# Shaping an antibody against an SHSP domain

The exposed edge of a β-strand poses a double problem for a binder. Its backbone needs precisely placed hydrogen-bond partners, while the greasy and charged side chains around it each need suitable neighbors. Here that site belongs to an SHSP domain-containing protein from unclassified Acidobacteriota, possibly represented by just one domain, and the binder is an antibody Fv. All structures and binding outcomes below are computed, and none comes from experiment.

Target: MPWDPVRDLLTMQGRLESLFGQATPGWVPPVDLVECRNRYVLTVELPGLAREDVTLEFGDQVLTIRGARPGETCEPERYQQLERGQGQFSRAFRFAAAVDATAVVADMRDGILTITVPKVATTVHHIEVS

Starting antibody: VH: EVQLVESGGGLMRPGGSLKLSCAASGFTLSGDEMSWVRQTPEKRLEWVAYIKNDINFKYYADTEKGRFTISRDNAKNTLYLQLSSLKIEDTAMYYCVRLEGKDQLYYYWGQGTSVTVSS VL: DIKMTQSPSSMYASLGERVTFTCKASQDLYDLVSWFQQRPGKSPKTLIYRASNLADGVPSRFSGSGSGQDYSLTISSLEYEDMGVYFCLQAQNFPLTFGGGTKLELK

Predicted complex (target, then binder):
């Protein structure tokens, strides 16, 4: 029985794909998730992407950040060096505190996506009494 | 005038798929918040999916459990809902709904498209 | 999830009568409430937005009120065309949730 480590690795990759129930991401962008008093702030490194390349989804108490790196500008004859992550990406985050998904804001600047996710608070609107 | 016209409903078996469309006129989709809302045979209204177009943010009700996808085509001014892995409980009238700004809470409803899932 | 309790589930009223629909939320809504009318065989139509503002083209006999967890829709003098089902919706937090509706029938 020949042992085949490449075959074993490919089998494990297939099992991981089935556990996620969807396509495996081509790369994994770095993300910081910071909890502040009244909000969570996510900082996502997405060099070369624009805001419209990124979809934010919320459901079942999970924020998912999805997208894809744009394709080649030419039809390559050959890759000489290939180090950048390519293809689809997906990152998912669950928040410990309840969040107000209706007030989520996001901004993209210089390849950094900043997502602000407010916590659900008993926010009292301050009314000035005259 | 704001008009929302849904289409793409039909009779399906469990496990099937459908893509619902909502043709919008009188406003530009890219600037607004849009939703799909369904009304069950028992006449209960349920929020299904939401998209905030300016930040490409989507929200799905827990009941869809990853089976539904909301999307838009701004060039065609059309909203979509992809229904996958349909269940009998997905039987409903599906409405396209526009929210004119979050602070207004003024909702414009389409005429609906019917989805029936039965074995 | 914010639970919206709408009662009664149905009611009968005579022409010219004052009719009030109520919704109670499981938490404060900060006036982020809309009211809808669904006539038989039709899609819903917005009557009231932000708890008390009358939607365009809605007769002045309709009004909305309330605060906190308790909100009401009132028809000051019922007309034949007001038959249908009335729903409230909260937009304070996701998922957006509707009340169960109140069916209004004329007698």
């Amino acid at each position: 029985m020949p042992w085949d480590p490449v075959r074993d690795l490919l089998t494990m990759q297939g099992r991981l794909e089935s556990l996620f129930g969807q396509a495996t991401p081509g790369w994994v962008p770095p993300v910081d998730l910071v909890e502040c008093r009244n909000r969570y702030v996510l900082t996502v490194e997405l060099p070369g992407l624009a805001r419209e390349d990124v979809t934010l989804e919320f459901g079942d108490q999970v924020l998912t950040i999805r997208g894809a790196r744009p394709g080649e500008t030419c039809e390559p004859e050959r890759y000489q060096q290939l180090e950048r992550g390519q293809g689809q990406f997906s990152r998912a985050f669950r928040f410990a505190a309840a969040v107000d998904a209706t007030a989520v804001v996001a901004d993209m600047r210089d390849g950094i996506l900043t997502i602000t996710v407010p916590k659900v608070a008993t926010t009292v609107h301050h009314i000035e009494v005259s | 005038e704001v008009q929302l016209v849904e289409s793409g409903g039909g009779l399906m078996r469990p496990g099937g798929s459908l893509k619902l469309s909502c043709a919008a006129s009188g406003f530009t989709l890219s600037g607004d918040e849009m939703s799909w809302v369904r009304q069950t045979p028992e006449k209960r209204l349920e929020w299904v999916a939401y998209i905030k177009n300016d930040i490409n943010f989507k929200y799905y009700a827990d009941t869809e459990k990853g089976r539904f996808t909301i999307s838009r085509d701004n060039a065609k001014n059309t909203l979509y809902l992809q229904l996958s892995s349909l269940k009998i409980e997905d039987t409903a009238m599906y409405y396209c709904v526009r929210l004119e700004g979050k602070d207004q809470l003024y909702y414009y409803w389409g005429q609906g498209t019917s989805v029936t899932v039965s074995s | 999830d914010i639970k919206m309790t709408q009662s009664p589930s149905s009611m009968y009223a005579s022409l010219g009568e004052r009719v009030t629909f109520t919704c109670k939320a499981s938490q404060d809504l900060y006036d982020l409430v809309s009211w809808f009318q669904q006539r038989p065989g039709k899609s819903p139509k917005t009557l009231i937005y932000r708890a008390s503002n009358l939607a365009d083209g809605v007769p002045s006999r309709f009004s909305g009120s309330g605060s906190g967890q308790d909100y009401s829709l009132t028809i000051s003098s019922l007309e034949y065309e007001d038959m249908g089902v009335y729903f409230c919706l909260q937009a304070q937090n996701f998922p957006l949730t509707f009340g169960g509706g109140t069916k209004l029938e004329l007698k």

Antibody residues carry H: for the heavy chain or L: for the light chain, and target residues have no prefix. Numbering runs sequentially along each chain and follows no antibody scheme.

In the starting model, CDR-H2 and the adjoining framework lie along the target strand V54–F58, where H:N56, H:K58 and H:Y60 form backbone hydrogen bonds. CDR-L3 meets the loop containing A101 and T102. Each round edits the best design so far and is compared with it.

## Round 1. Position H:56

The edit is N to Q at position H:56, in CDR-H2. The asparagine hydrogen-bonds to T55 and the V54 backbone, rests against T55, and pairs its own backbone with that of L56.

This edit is predicted to impair binding, and the starting design stays. The variant cannot be placed reliably on the target. Glutamine keeps the amide but adds a methylene, which probably carries the group past its partners.

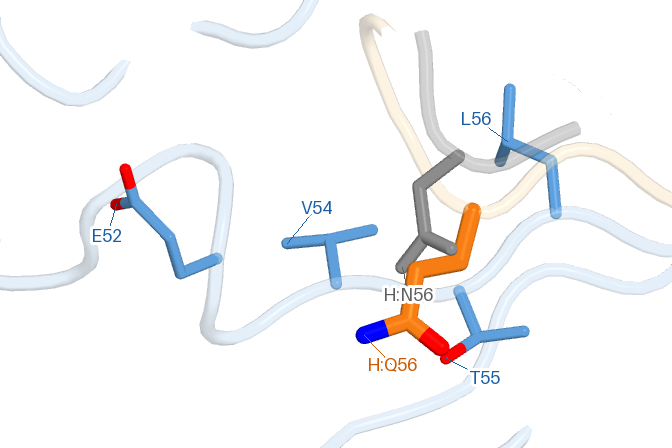
The N to Q edit at H:56 is shown near E52, V54, T55 and L56, with the old side chain gray, the new one orange and target residues blue. Here and below, any dashes link polar atoms that lie close in one sampled model; a bond that most other predictions lack is treated as absent in the text.

## Round 2. Positions L:92 and L:93

Two CDR-L3 edits come together: Q to R at position L:92 and N to L at position L:93. The glutamine only grazes D100 and T102, and the asparagine brushes V99–T102 and V120.

The pair is predicted to stabilize the complex and is carried forward. L:R92 forms a salt bridge with D100 and a hydrogen bond to the V120 backbone, while L:L93 settles against D100 and V120. Charge pairing and nonpolar contact could both contribute, and this round cannot separate them.

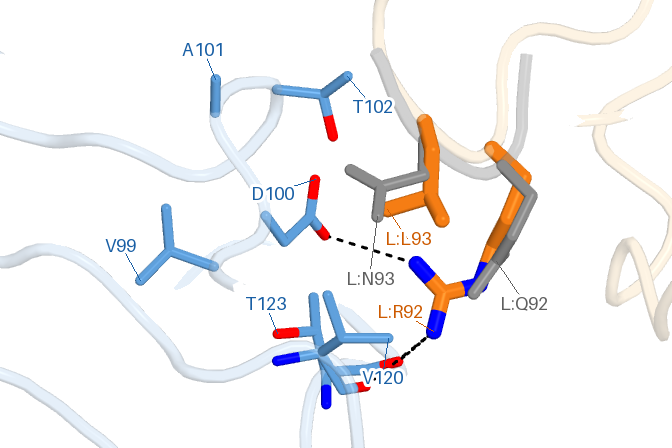
Q to R at L:92 and N to L at L:93 appear beside V99–T102, V120 and T123.

## Round 3. Positions H:56 and H:58

This round combines N to L at position H:56 with K to S at position H:58. The asparagine hydrogen-bonds to V54, T55 and L56. The lysine lies across T55 and E57, its backbone paired with L56 and F58.

The combination is predicted to be severely damaging and is dropped. No dependable binding arrangement emerges. Leucine has no side-chain hydrogen bonds to offer, and serine is probably too short to cover the strand as lysine does. Either could be responsible.

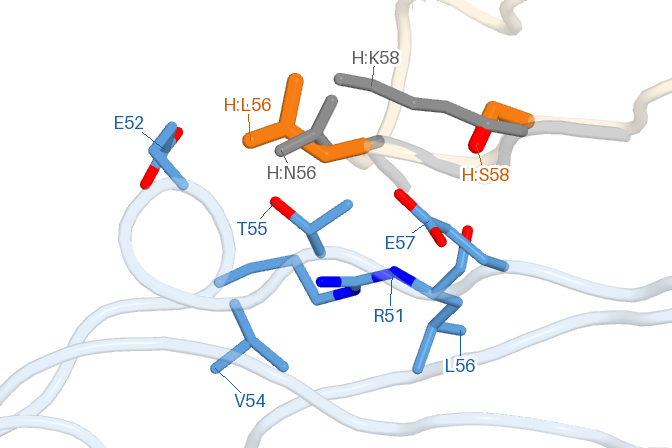
N to L at H:56 and K to S at H:58 are overlaid on the earlier pose, with R51, E52 and V54–E57.

## Round 4. Positions H:54 and H:55

The edits are D to P at position H:54 and I to F at position H:55, both in CDR-H2. The aspartate makes only glancing contact with R51. In the best design so far, the isoleucine touches A106 and has a backbone hydrogen bond with R51.

Together they are predicted to improve binding, and both are kept. H:F55 nestles among R51, V54, L56, A106, D107, M108 and L113, and its backbone pairs with L56. H:P54 remains at the fringe of R51. In exchange, H:N56 loses its hydrogen bonds to T55 and L56, and H:F57 leaves F58.

The larger ring plausibly fills a mostly hydrophobic pocket between the strands. Proline may also help by stiffening the loop, so the credit belongs to the pair.

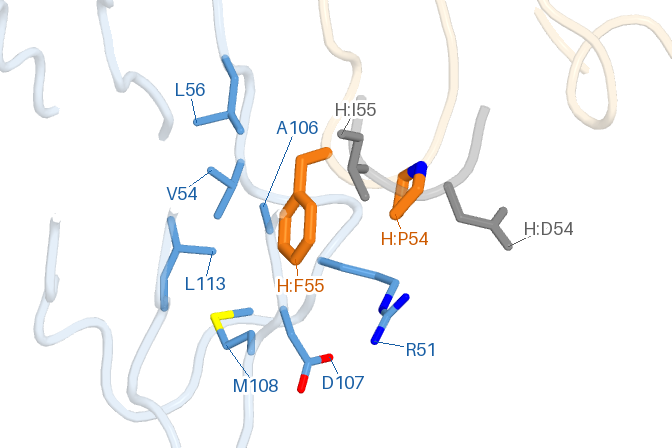
D to P at H:54 and I to F at H:55 are drawn with R51, V54, L56, A106–M108 and L113.

## Round 5. Position L:92

The single edit is R to I at position L:92. In the current model, the arginine forms a salt bridge with D100, has a backbone hydrogen bond with T102 and leans on V124.

Isoleucine is predicted to destabilize the complex greatly, so arginine stays. The variant has no well-defined position on the target. Losing the charge pair likely matters, although the starting design bound in the model with an uncharged glutamine here. A branched, nonpolar side chain may be especially unsuitable beside D100.

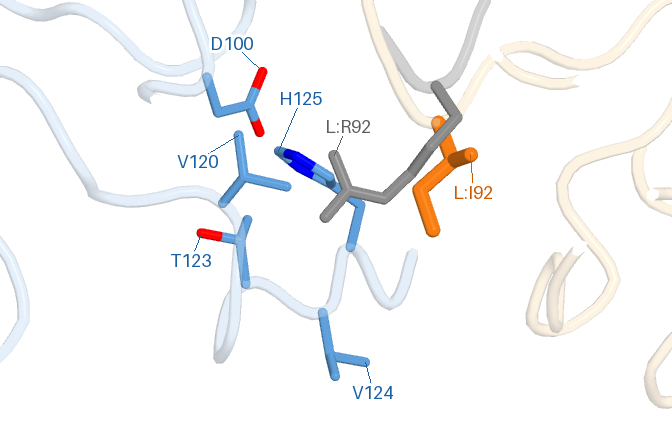
R to I at L:92 is shown with D100, V120 and T123–H125.

## Round 6. Positions H:52 and H:55

Here K to V at position H:52 accompanies F to I at position H:55. The lysine scarcely reaches V104, whereas the phenylalanine occupies the pocket lined by V54, L56, M108 and L113.

Binding is predicted to be strongly impaired, and neither edit is kept. The model yields no trustworthy complex. Removing the ring probably leaves the pocket underfilled. Earlier designs did accommodate isoleucine, however, so the valine or the neighboring H:P54 may share the blame.

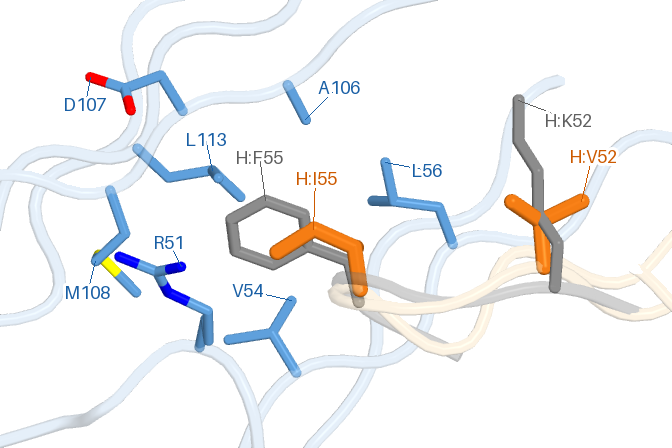
K to V at H:52 and F to I at H:55 appear with R51, V54, L56, A106–M108 and L113.

## Round 7. Positions H:56 and H:59

The edits are N to K at position H:56 and Y to W at position H:59. The asparagine now hydrogen-bonds to the V54 backbone and touches T55. The tyrosine, also in CDR-H2, covers F58, G59 and A101.

This pair is predicted to be highly damaging and is set aside. How the variant would sit on the target is unresolved. Lysine may overshoot the backbone partner, as suspected for glutamine, and tryptophan may crowd the space between strand and loop.

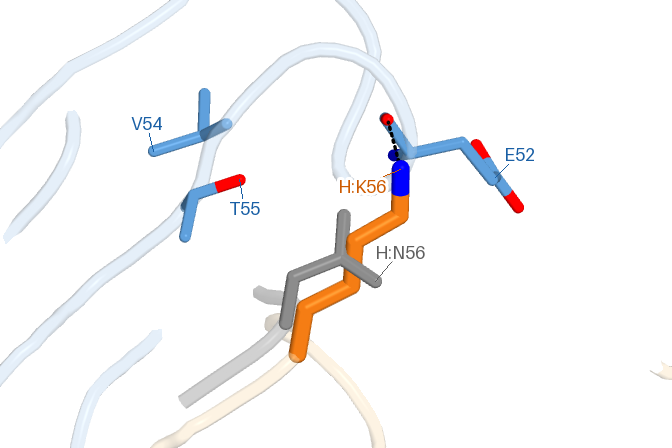
N to K at H:56 is drawn beside E52, V54 and T55.

## Round 8. Position L:96

The edit is L to Y at position L:96, a CDR-L3 residue with no consistent target contact.

Tyrosine is predicted to be tolerated, with essentially no change, and the best design so far keeps leucine. The new ring reaches T102, and H:F57 regains contact with F58. Added contacts evidently need not bring a predicted gain.

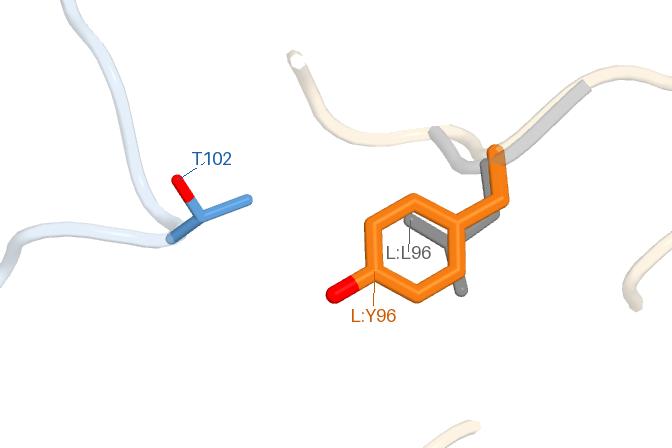
L to Y at L:96 is shown next to T102.

## Round 9. Positions H:56 and H:57

This round pairs N to D at position H:56 with F to G at position H:57. The asparagine engages T55 and the V54 backbone, and the phenylalanine lies against L56 and V104.

A large destabilization of the complex is predicted, and the edits are discarded. The variant finds no convincing placement. Aspartate has asparagine's shape but cannot donate a side-chain hydrogen bond to a backbone carbonyl. Glycine removes a hydrophobic contact and loosens the chain. Both are plausible causes.

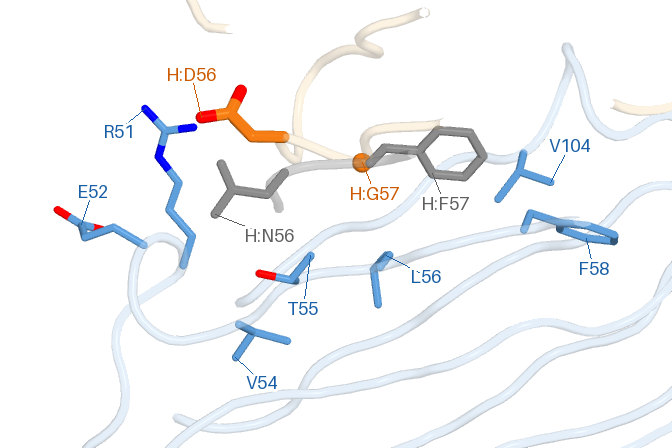
N to D at H:56 and F to G at H:57 appear with R51, E52, V54–L56, F58 and V104.

## Round 10. Position H:104

The edit is Q to R at position H:104, in CDR-H3. The glutamine has no persistent contact with the target.

Arginine is predicted to be advantageous and joins the best design so far. It reaches T102, and H:F57 again meets F58, while L:R92 gives up its backbone hydrogen bond with T102. The longer side chain may help, but contacts alone do not explain the gain, since round 8 added similar ones to no effect.

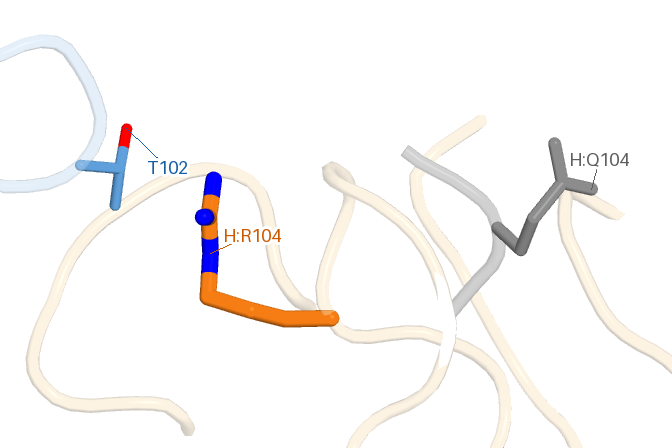
Q to R at H:104 is shown near T102, with the old binder overlaid on the new pose.

## Round 11. Positions H:54 and L:94

The edits are P to Q at position H:54 and F to Y at position L:94. The proline just skims R51, and the CDR-L3 phenylalanine rests on A101 and T102.

The pair is predicted to impair binding sharply and is not retained. H:Q54 gains a hydrogen bond to the A106 backbone, but L:Y94 holds only T102. The salt bridge from L:R92 to D100 disappears, as do the contacts of H:Y59 with G59 and H:R104 with T102. A looser CDR-H2 or the added hydroxyl could have shifted the interface.

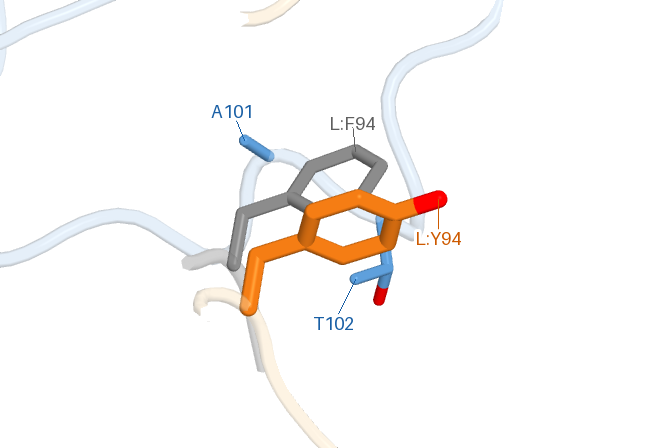
F to Y at L:94 is drawn with A101 and T102.

## Round 12. Positions H:59 and L:94

Here Y to F at position H:59 comes with F to N at position L:94. The tyrosine touches F58, G59 and A101, and the phenylalanine touches A101 and T102.

These edits are predicted to be very damaging and are dropped. H:F59 keeps F58 and A101 but loses G59, while L:N94 still meets A101 and T102. Elsewhere, H:N56 loses its hydrogen bond to V54, H:R104 leaves T102, and the D100 salt bridge breaks. The two original rings may brace the wider interface, though their roles are not separated.

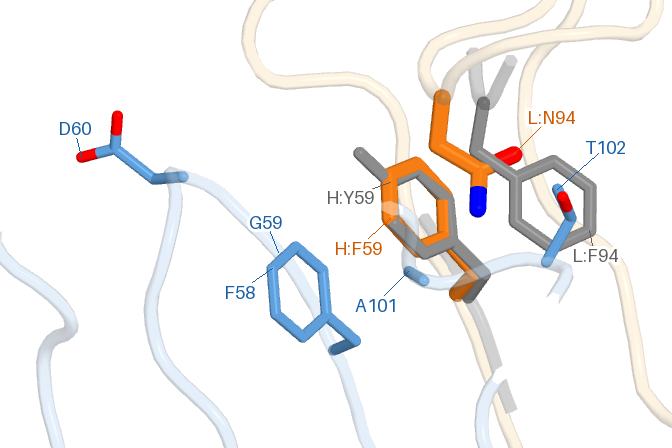
Y to F at H:59 and F to N at L:94 appear with F58–D60, A101 and T102.

## Round 13. Positions H:54 and H:55

The edits are P to Y at position H:54 and F to I at position H:55. The proline sits at the edge of R51, and the phenylalanine fills the pocket between the V54 and A106 strands.

The combination is predicted to destabilize the complex markedly, so both residues stay. No reliable bound structure results. Tyrosine next door apparently cannot stand in for the ring at H:55, and losing proline's constraint may add to the cost.

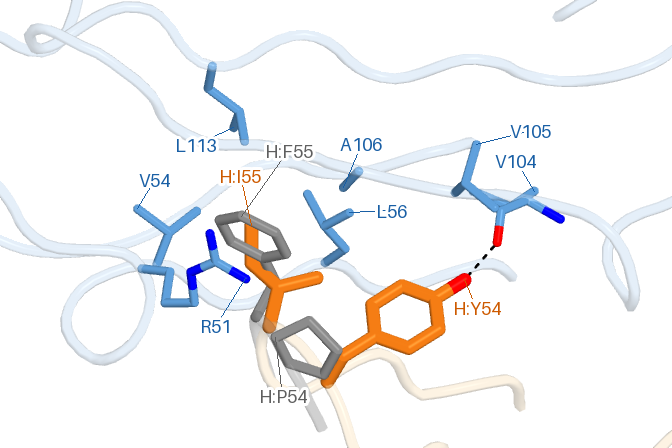
P to Y at H:54 and F to I at H:55 are shown with R51, V54, L56, V104–A106 and L113.

## Round 14. Positions H:104 and L:94

This round joins R to L at position H:104 with F to Y at position L:94. Both old residues contact T102, and the phenylalanine also covers A101.

Predicted binding is greatly impaired, and the best design so far stands. H:L104 makes no lasting target contact, and L:Y94 again holds only T102. Also lost are the D100 salt bridge, the hydrogen bond from H:N56 to V54 and the contact of H:Y59 with G59. The resemblance to round 11 casts suspicion on tyrosine, although it is never tested alone.

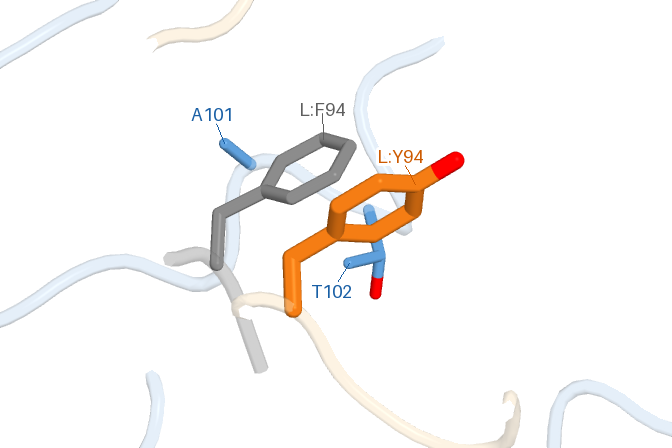
F to Y at L:94 is shown beside A101 and T102.

## Round 15. Positions H:55 and L:94

The edits are F to V at position H:55 and F to I at position L:94. The first ring sits in the pocket bounded by L56, M108 and L113, and the second lies on A101 and T102.

The pair is predicted to be heavily damaging and is rejected. The variant's placement is uncertain. Both replacements are hydrophobic, but they are smaller and β-branched, and probably cannot reproduce the reach of a flat ring.

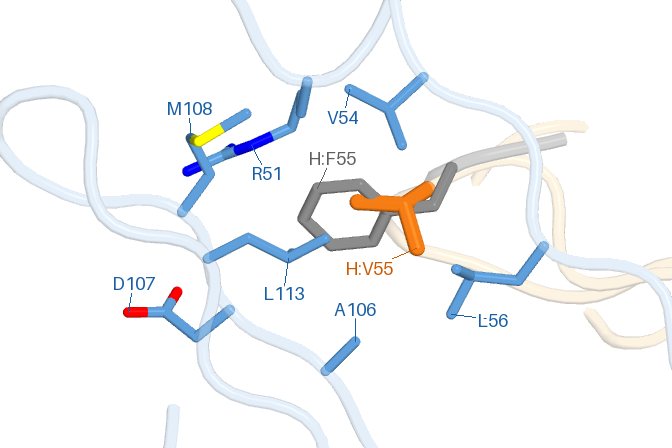
F to V at H:55 is drawn with R51, V54, L56, A106–M108 and L113.

## What the predictions favor

The best design overall comes from round 10. It carries H:P54, H:F55, H:R104, L:R92 and L:L93, has a confidently modelled interface, and is predicted to bind far better than the start.

Final antibody: VH: EVQLVESGGGLMRPGGSLKLSCAASGFTLSGDEMSWVRQTPEKRLEWVAYIKNPFNFKYYADTEKGRFTISRDNAKNTLYLQLSSLKIEDTAMYYCVRLEGKDRLYYYWGQGTSVTVSS VL: DIKMTQSPSSMYASLGERVTFTCKASQDLYDLVSWFQQRPGKSPKTLIYRASNLADGVPSRFSGSGSGQDYSLTISSLEYEDMGVYFCLQARLFPLTFGGGTKLELK

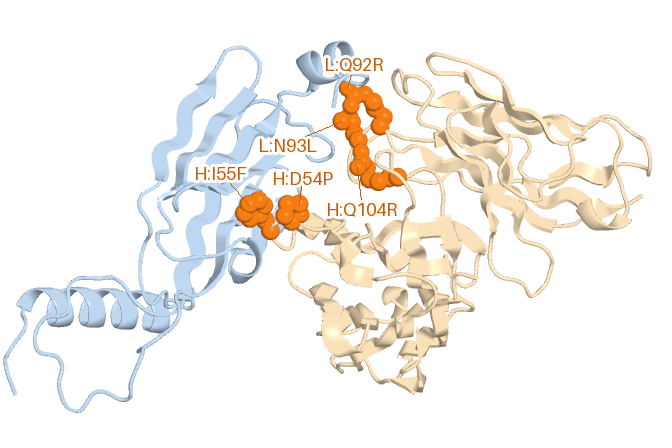
The whole complex shows the target in pale blue, the antibody in pale orange and side chains that differ from the start as orange spheres.

Along the target strand, the predictions favor backbone pairing through H:55, H:58 and H:60, with phenylalanine at H:55 filling the pocket and proline beside it. H:56 appears to need a short, neutral amide, which in the final model bonds to the backbones of E52 and V54. Aromatic rings at H:57, H:59 and L:94 cover the surface from L56 and F58 to A101, T102 and V104. Around the D100 loop, the predictions favor arginine at L:92 for the salt bridge, leucine at L:93 against V120, and arginine at H:104 reaching T102.

They argue against lengthening H:56 and against replacing L:R92 with isoleucine, each tested alone. Smaller side chains at H:55 and any of the tested substitutes for L:F94 also look unfavorable, though that evidence comes from paired edits. Even conservative swaps deserve caution here, because this target appears to select for exact length and shape as well as chemical class.